# Nanobody substitutions against a Bacillaceae acyl carrier protein

This site on a Bacillaceae acyl carrier protein mixes acidic side chains with hydrophobic ones. A binder must cover the nonpolar surface while compensating the charges it shields from water. All structures and binding outcomes here are computed, not measured.

Target sequence: MTNSQKIKEVLVQLKTEVQTIDSDASWGKAIEKHDLILIGENFNKIDSIEFCHSLKEIHNIDISYGDLLQIIPTLCDSLNMKNEPAFFGEDTSKLAGYYIELF

Starting nanobody: QVQLQESGGGLVQPGGSLRLSCAASGFTFSFSVLRWYRQAPGEEREFVAFIDWDGKEKNYADSVKGRFTISRDNGKNTLYLQMNSLKPEDTAVYFCVARSVDEGSSWGQGTQVTVSS

Modelled complex:
Amino acid sequence: MTNSQKIKEVLVQLKTEVQTIDSDASWGKAIEKHDLILIGENFNKIDSIEFCHSLKEIHNIDISYGDLLQIIPTLCDSLNMKNEPAFFGEDTSKLAGYYIELF
Amino acid sequence: QVQLQESGGGLVQPGGSLRLSCAASGFTFSFSVLRWYRQAPGEEREFVAFIDWDGKEKNYADSVKGRFTISRDNGKNTLYLQMNSLKPEDTAVYFCVARSVDEGSSWGQGTQVTVSS
């Protein structure tokens, strides 16, 4: 299975688990299980730096940050997940990462 | 090499305030996400607060929401935690944690906060 396919499966797993969160206790368990912080007004977003860490340390998927950034738009499109690029200040030539909306 | 040094801890009465700082070096600070953790004696480390690379997205443990504010100054390579309305249960060693694309998680040495009447 390719890293892209493995990462796609992780996104599906995260979406399913985040959609079942119904308390502060279940928020704490999701953070602990994936070592990820959920952000956004609906706590449905993850950032790509945290995601890369979780992929490497929790899911044992060895991918560079640069390679991850290259595949995020395609993975999100295939899963009907929105993604939003983030930049250092106003310089849009320097991509800092993505925010991924799991739902 | 990554270095994180916390400061600003101390002894304070309940209802008081403290501001923690974490000075960072050895990595591109503006290209990192940051967390505060704390650990009381005999307890596991507990998440306190998170801030993304430009400070737009933040998250807090439920036990500190409305009382603590995380912030960062990328020009000074410094992470902050403003702690207000302190309670005895906030007594712990507080750690800053950095995650950058080049270095997994890096932890500071910690600073002691003691809230006692």

Numbering is sequential along each chain rather than by an antibody scheme. Substitutions are always in the binder, and each variant is compared with the working design, the best so far.

## Variant 1

In short, Ser30→Ile + Phe50→Leu is predicted to bind worse. In CDR2, Phe50 lies against target Ile37, Ile39 and Glu50, whereas leucine keeps only Ile39 and adds Trp27. Ile30 finds no lasting partner. The pose shifts, and binder Arg35 loses its hydrogen bond to the target Asp35 backbone.

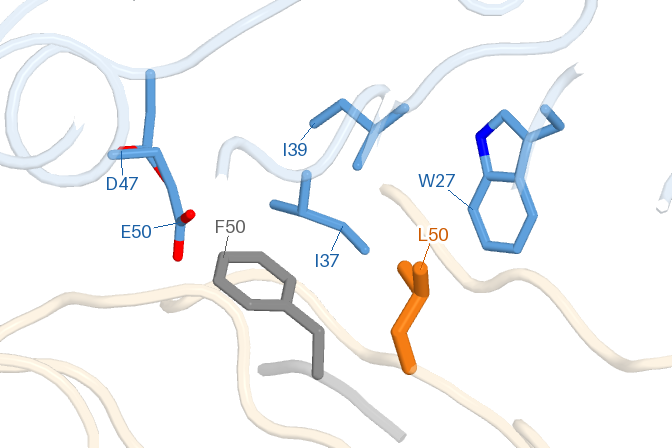
Phe50→Leu near target Trp27, Ile37, Ile39 and Glu50, with the old side chain gray, the new one orange and target residues blue. Throughout, dashed lines are the polar contacts of just the one model drawn; the discussion ignores those that don't recur across predictions.

## Variant 2

For Asp52→Thr + Lys56→Arg + Arg99→Tyr + Ser105→Lys, we expect much stronger binding. Arg56 gains a salt bridge to target Glu84, and Thr52 adds packing to the existing hydrogen bond with target Tyr99. In CDR3, binder Tyr99 gives up arginine's salt bridges but hydrogen-bonds to target Asp35 and rests against Glu50 and His53, while Lys105 supplies a new bridge to Asp35.

Better complementarity to the acidic surface is a plausible cause, though no substitution is isolated. This becomes the working design.

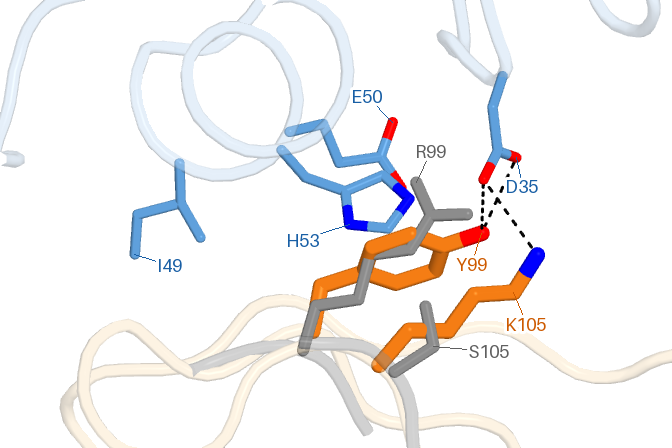
Arg99→Tyr + Ser105→Lys near target Asp35, Glu50 and His53.

## Variant 3

The complex with Phe31→Asn + Thr52→Ser + Glu57→Asp + Tyr99→Gln is predicted to be looser. Asn31 retains target Phe88 but loses Tyr65 and Ala96, and Gln99 holds only target His53. Positions 52 and 57 both let go of target Tyr99. The smaller side chains apparently leave too much surface uncovered.

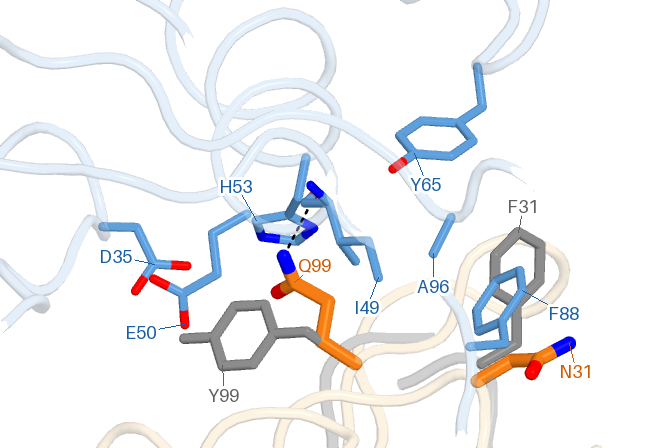
Tyr99→Gln + Phe31→Asn near target Asp35, His53, Tyr65 and Phe88.

## Variant 4

The binder with Phe31→Leu + Thr52→Ser + Trp53→His + Lys105→Thr is predicted to underperform the working design. His53 in the binder hydrogen-bonds to target Asp47 but abandons tryptophan's packing on Ala86, Ala96, Gly97 and Tyr99. Thr105 cannot form a salt bridge to target Asp35, and binder Tyr99 also loses its hydrogen bond there.

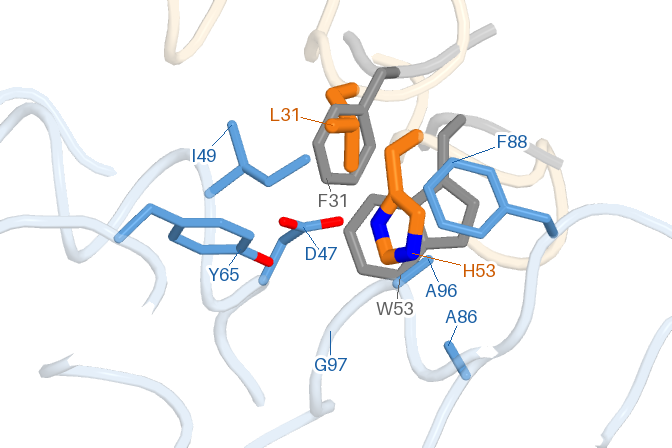
Trp53→His + Phe31→Leu near target Asp47, Ile49, Ala86 and Phe88.

## Variant 5

Phe31→Leu + Thr52→Ser + Trp53→Leu + Lys58→Thr leaves the predicted interaction about the same, and is not carried forward. Leu31 still meets target Phe88 and Ala96, Ser52 keeps threonine's contacts, and position 58 is peripheral. Leu53 touches only target Ile49, and the contacts do not explain why so much lost packing is tolerated. The comparison suggests that variant 4 suffers from its histidine or its missing Lys105.

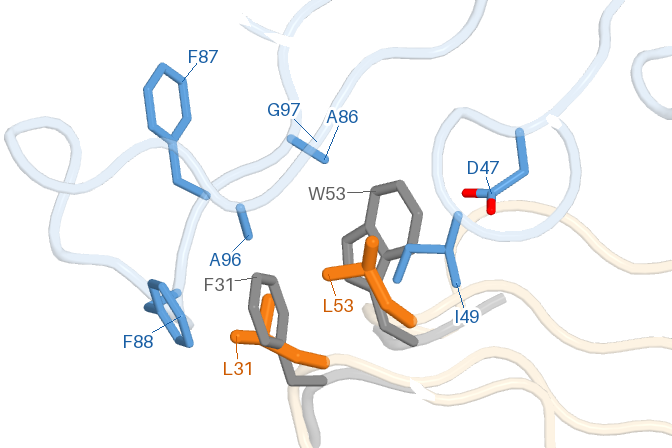
Trp53→Leu + Phe31→Leu near target Ile49, Ala86, Phe88 and Ala96.

## Variant 6

In short, Ser32→Val + Thr52→Phe + Trp53→Leu + Asp54→Gln is predicted to bind far worse. Phe52 reaches target Asp47 and Ala86 but cannot hydrogen-bond to target Tyr99. Val32 has no stable contact, Gln54 meets target Gly89, and binder Arg35 loses packing on target Asp35 and Ile37. Since variant 5 tolerates Leu53, the other substitutions or their combination are probably responsible.

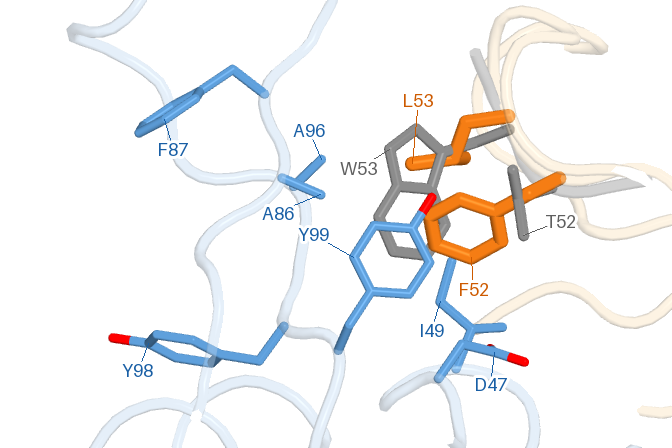
Trp53→Leu + Thr52→Phe near target Asp47, Ile49, Ala86 and Tyr99.

## Variant 7

For Phe31→Leu + Glu57→Tyr, we expect stronger binding. Glu57 touches target Ile39 and Tyr99 and hydrogen-bonds to the Gly40 backbone. Tyrosine gives up that bond but packs against all three plus Lys45, and hydrogen-bonds to Lys45 and Glu84. Its ring and hydroxyl seem well suited to this mixed patch.

Leu31 keeps target Phe88 and Ala96 while losing Tyr65, so the contacts point to Tyr57 without proving it. Both substitutions enter the working design.

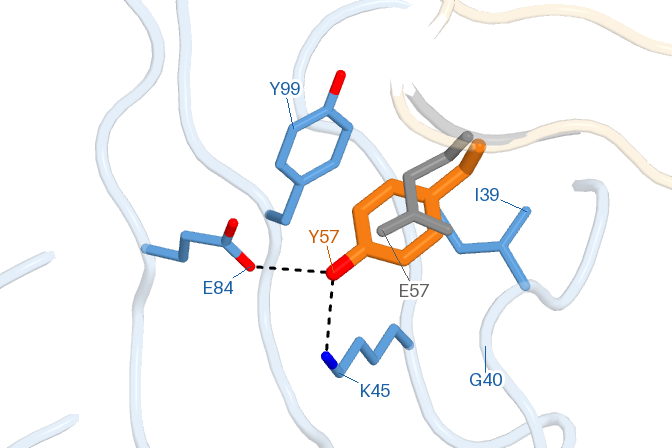
Glu57→Tyr near target Ile39, Gly40, Lys45, Glu84 and Tyr99.

## Variant 8

The complex with Ser30→Phe + Arg56→Lys is about the same in computed strength, and the working design stays. Lysine preserves the salt bridge to target Glu84, though not the packing on target Tyr99. Phe30 adds contact with target Phe88 without a net benefit.

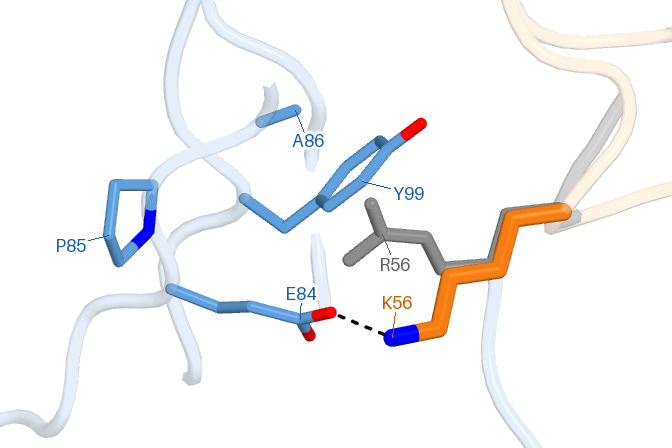
Arg56→Lys near target Glu84 and Tyr99.

## Variant 9

The binder with Leu31→Ile + Val33→Ala + Arg56→Ala + Tyr57→Trp is predicted to fall short of the working design. Both links to target Glu84 disappear, since alanine has no charge and tryptophan, although it packs broadly, lacks the hydroxyl. In CDR1, Ile31 loses target Ala96 and Ala33 loses target Ile49.

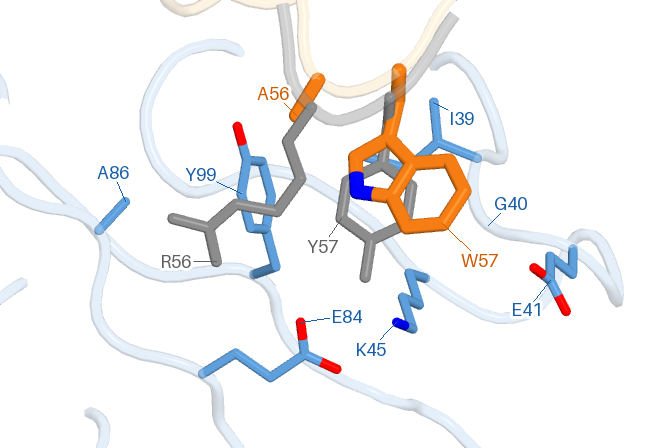
Tyr57→Trp + Arg56→Ala near target Ile39, Glu41, Lys45 and Glu84.

## Variant 10

Ser32→Lys + Arg56→Asn greatly weakens the predicted interaction. Neutral Asn56 loses both target Glu84 and Tyr99. Lys32, like serine, only grazes target Ile49, yet neighboring Leu31, Val33 and Arg35 each lose a contact. Disturbance of CDR1 may therefore compound the missing salt bridge.

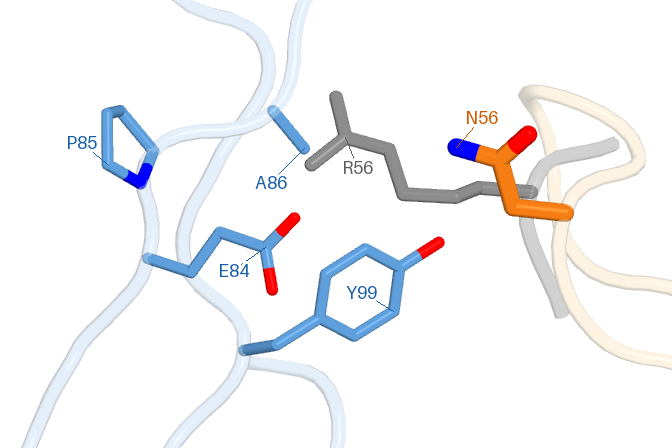
Arg56→Asn near target Glu84 and Tyr99.

## Variant 11

In short, Arg35→Phe + Val101→Ile is expected to bind far worse. Binder Arg35 bridges target Asp35 and Glu50 and hydrogen-bonds to the Asp35 backbone. Phenylalanine merely packs on target Ile37 and Glu50, offering the acids no countercharge. Ile101 keeps valine's partners, target Ile49 and Tyr65, so position 35 is the likelier cause.

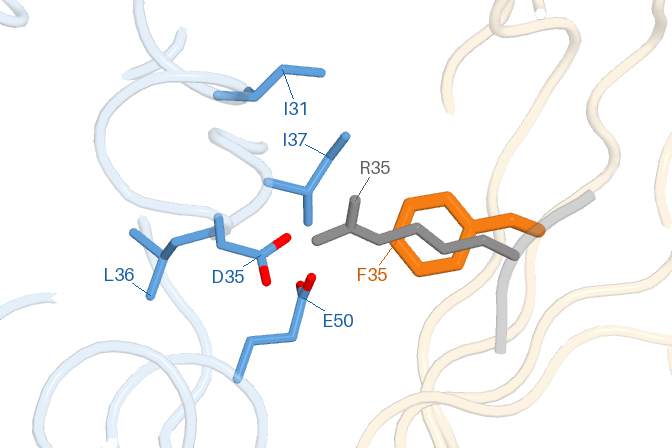
Arg35→Phe near target Asp35, Ile37 and Glu50.

## Variant 12

For Val33→Asn + Arg35→Phe + Trp53→Tyr + Tyr57→Met, we expect much weaker binding. Asn33 hydrogen-bonds to target Asp47 and Glu50, which apparently cannot make up for Arg35's lost salt bridges. Tyr53 covers only target Ile49 and Ala86, and Met57 keeps some packing but neither of tyrosine's hydrogen bonds.

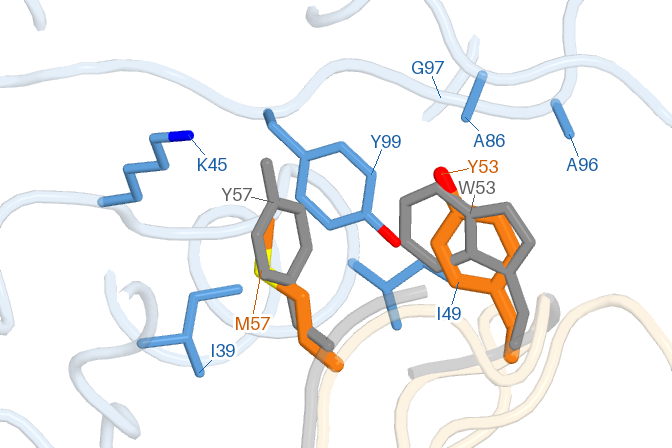
Trp53→Tyr + Tyr57→Met near target Ile39, Lys45, Ile49 and Ala86.

## Variant 13

The complex with Trp53→Ile + Asp54→Ile + Tyr57→Asn + Ser100→Tyr is modelled as far looser. Ile53 packs only on target Ile49 and Asn57 only on target Ile39. Ile54 loses aspartate's hydrogen bond to target Tyr99, although the backbone at position 53 makes one. Tyr100 stays marginal. The combined loss of CDR2 coverage probably explains the decline.

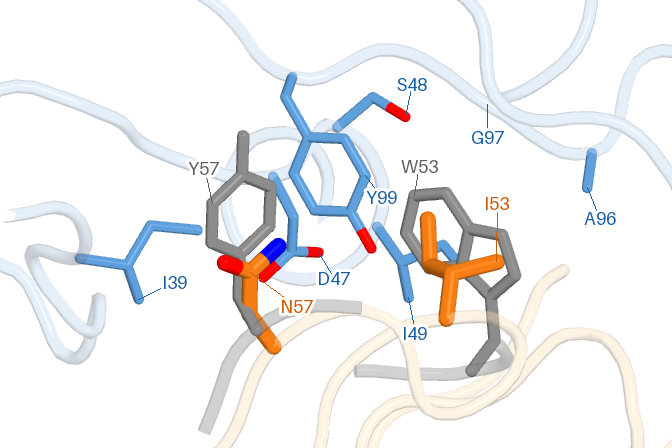
Trp53→Ile + Tyr57→Asn near target Ile39, Ile49 and Tyr99.

## Variant 14

The binder with Phe50→Leu + Thr52→Ala + Arg56→Val + Tyr57→Trp is predicted to underperform the working design. Leu50 retains only target Ile37, and Ala52 cannot hydrogen-bond to target Tyr99. As in variant 9, positions 56 and 57 both release target Glu84.

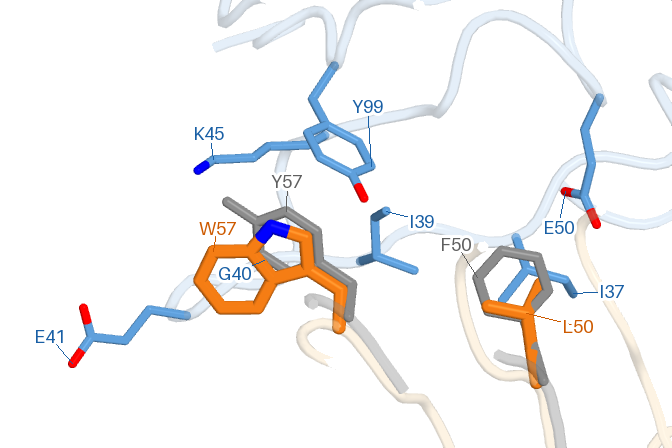
Tyr57→Trp + Phe50→Leu near target Ile37, Ile39, Lys45 and Glu50.

## Variant 15

Leu31→Phe + Arg35→Lys + Phe50→His + Arg56→Phe weakens the predicted interaction. Phe31 adds target Ile49, and Lys35 preserves both salt bridges, though not the backbone hydrogen bond. His50, however, touches only target Ile37, Phe56 has no lasting partner, and Tyr57 loses its bond to target Glu84. The CDR2 losses may outweigh what CDR1 retains.

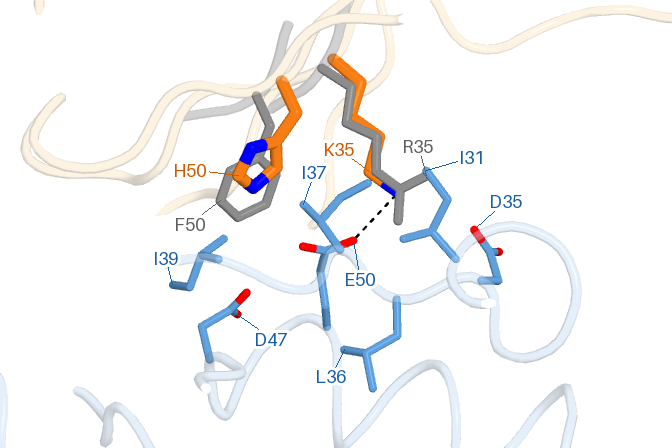
Arg35→Lys + Phe50→His near target Asp35, Ile37, Ile39 and Glu50.

## Variant 16

In short, Val33→Ile + Tyr57→Trp + Ser100→Asp + Val101→Ala is predicted to bind far worse. Ile33 and Ala101 both lose target Ile49, and Asp100 brings negative charge toward an acidic surface. Trp57 holds only target Ile39 and Gly40, and binder Thr52 detaches from target Tyr99.

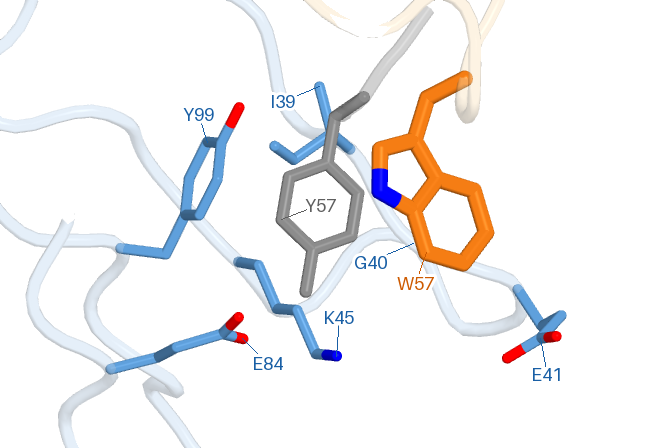
Tyr57→Trp near target Ile39, Gly40, Lys45 and Glu84.

## Variant 17

For Thr52→Val + Tyr57→Val, we expect weaker binding. Both substitutions remove a hydroxyl. Val52 is close to threonine in shape yet scarcely meets target Tyr99, and Val57 reaches only target Ile39. Binder Asp54 and Arg56 also lose target Tyr99, suggesting that these CDR2 contacts support one another.

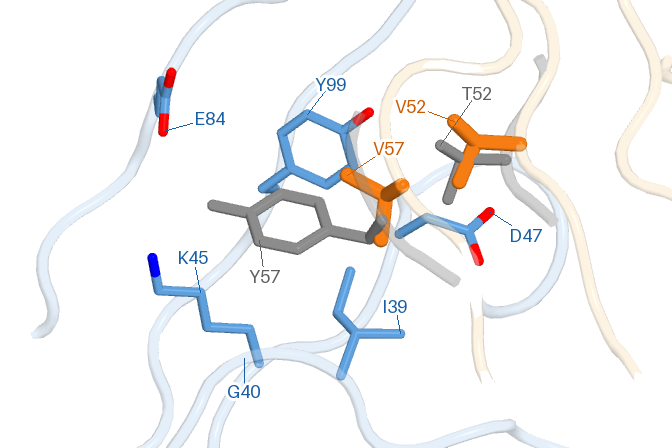
Tyr57→Val + Thr52→Val near target Ile39, Lys45, Glu84 and Tyr99.

## The final design and what the target favors

Variant 7 is the best overall, with a confidently modelled interface and much stronger predicted binding than the start. It carries Phe31→Leu + Asp52→Thr + Lys56→Arg + Glu57→Tyr + Arg99→Tyr + Ser105→Lys.

Final sequence: QVQLQESGGGLVQPGGSLRLSCAASGFTFSLSVLRWYRQAPGEEREFVAFITWDGRYKNYADSVKGRFTISRDNGKNTLYLQMNSLKPEDTAVYFCVAYSVDEGKSWGQGTQVTVSS

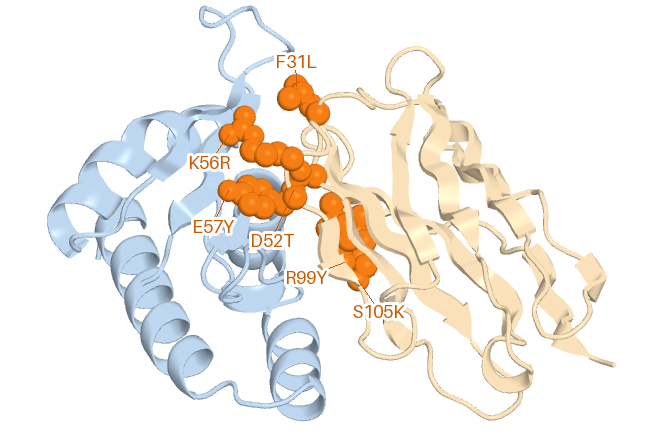
The final complex, with the target pale blue, the binder pale orange and side chains that differ from the start as orange spheres.

The predictions favor positive charge facing the target's acids: Arg35 against Asp35 and Glu50, Lys105 against Asp35, and arginine or lysine at 56 against Glu84. They also favor hydroxyl-bearing residues, with binder Tyr57 linking target Lys45 and Glu84, binder Tyr99 meeting target Asp35, and threonine or possibly serine at 52 bonding to target Tyr99.

Nonpolar side chains complete the interface. Phe50 covers target Ile37 and Ile39, Val33 and Val101 meet target Ile49, and leucine or phenylalanine at 31 meets target Phe88. Trp53 packs broadly, although leucine is tolerated there in one combination.

Substitutions to avoid are those that remove the charge at 35 or 56, replace Tyr57, shrink Phe50 or put a residue without a hydroxyl at 52. Every variant tested here changes several residues at once, so these preferences are inferences from recurring patterns.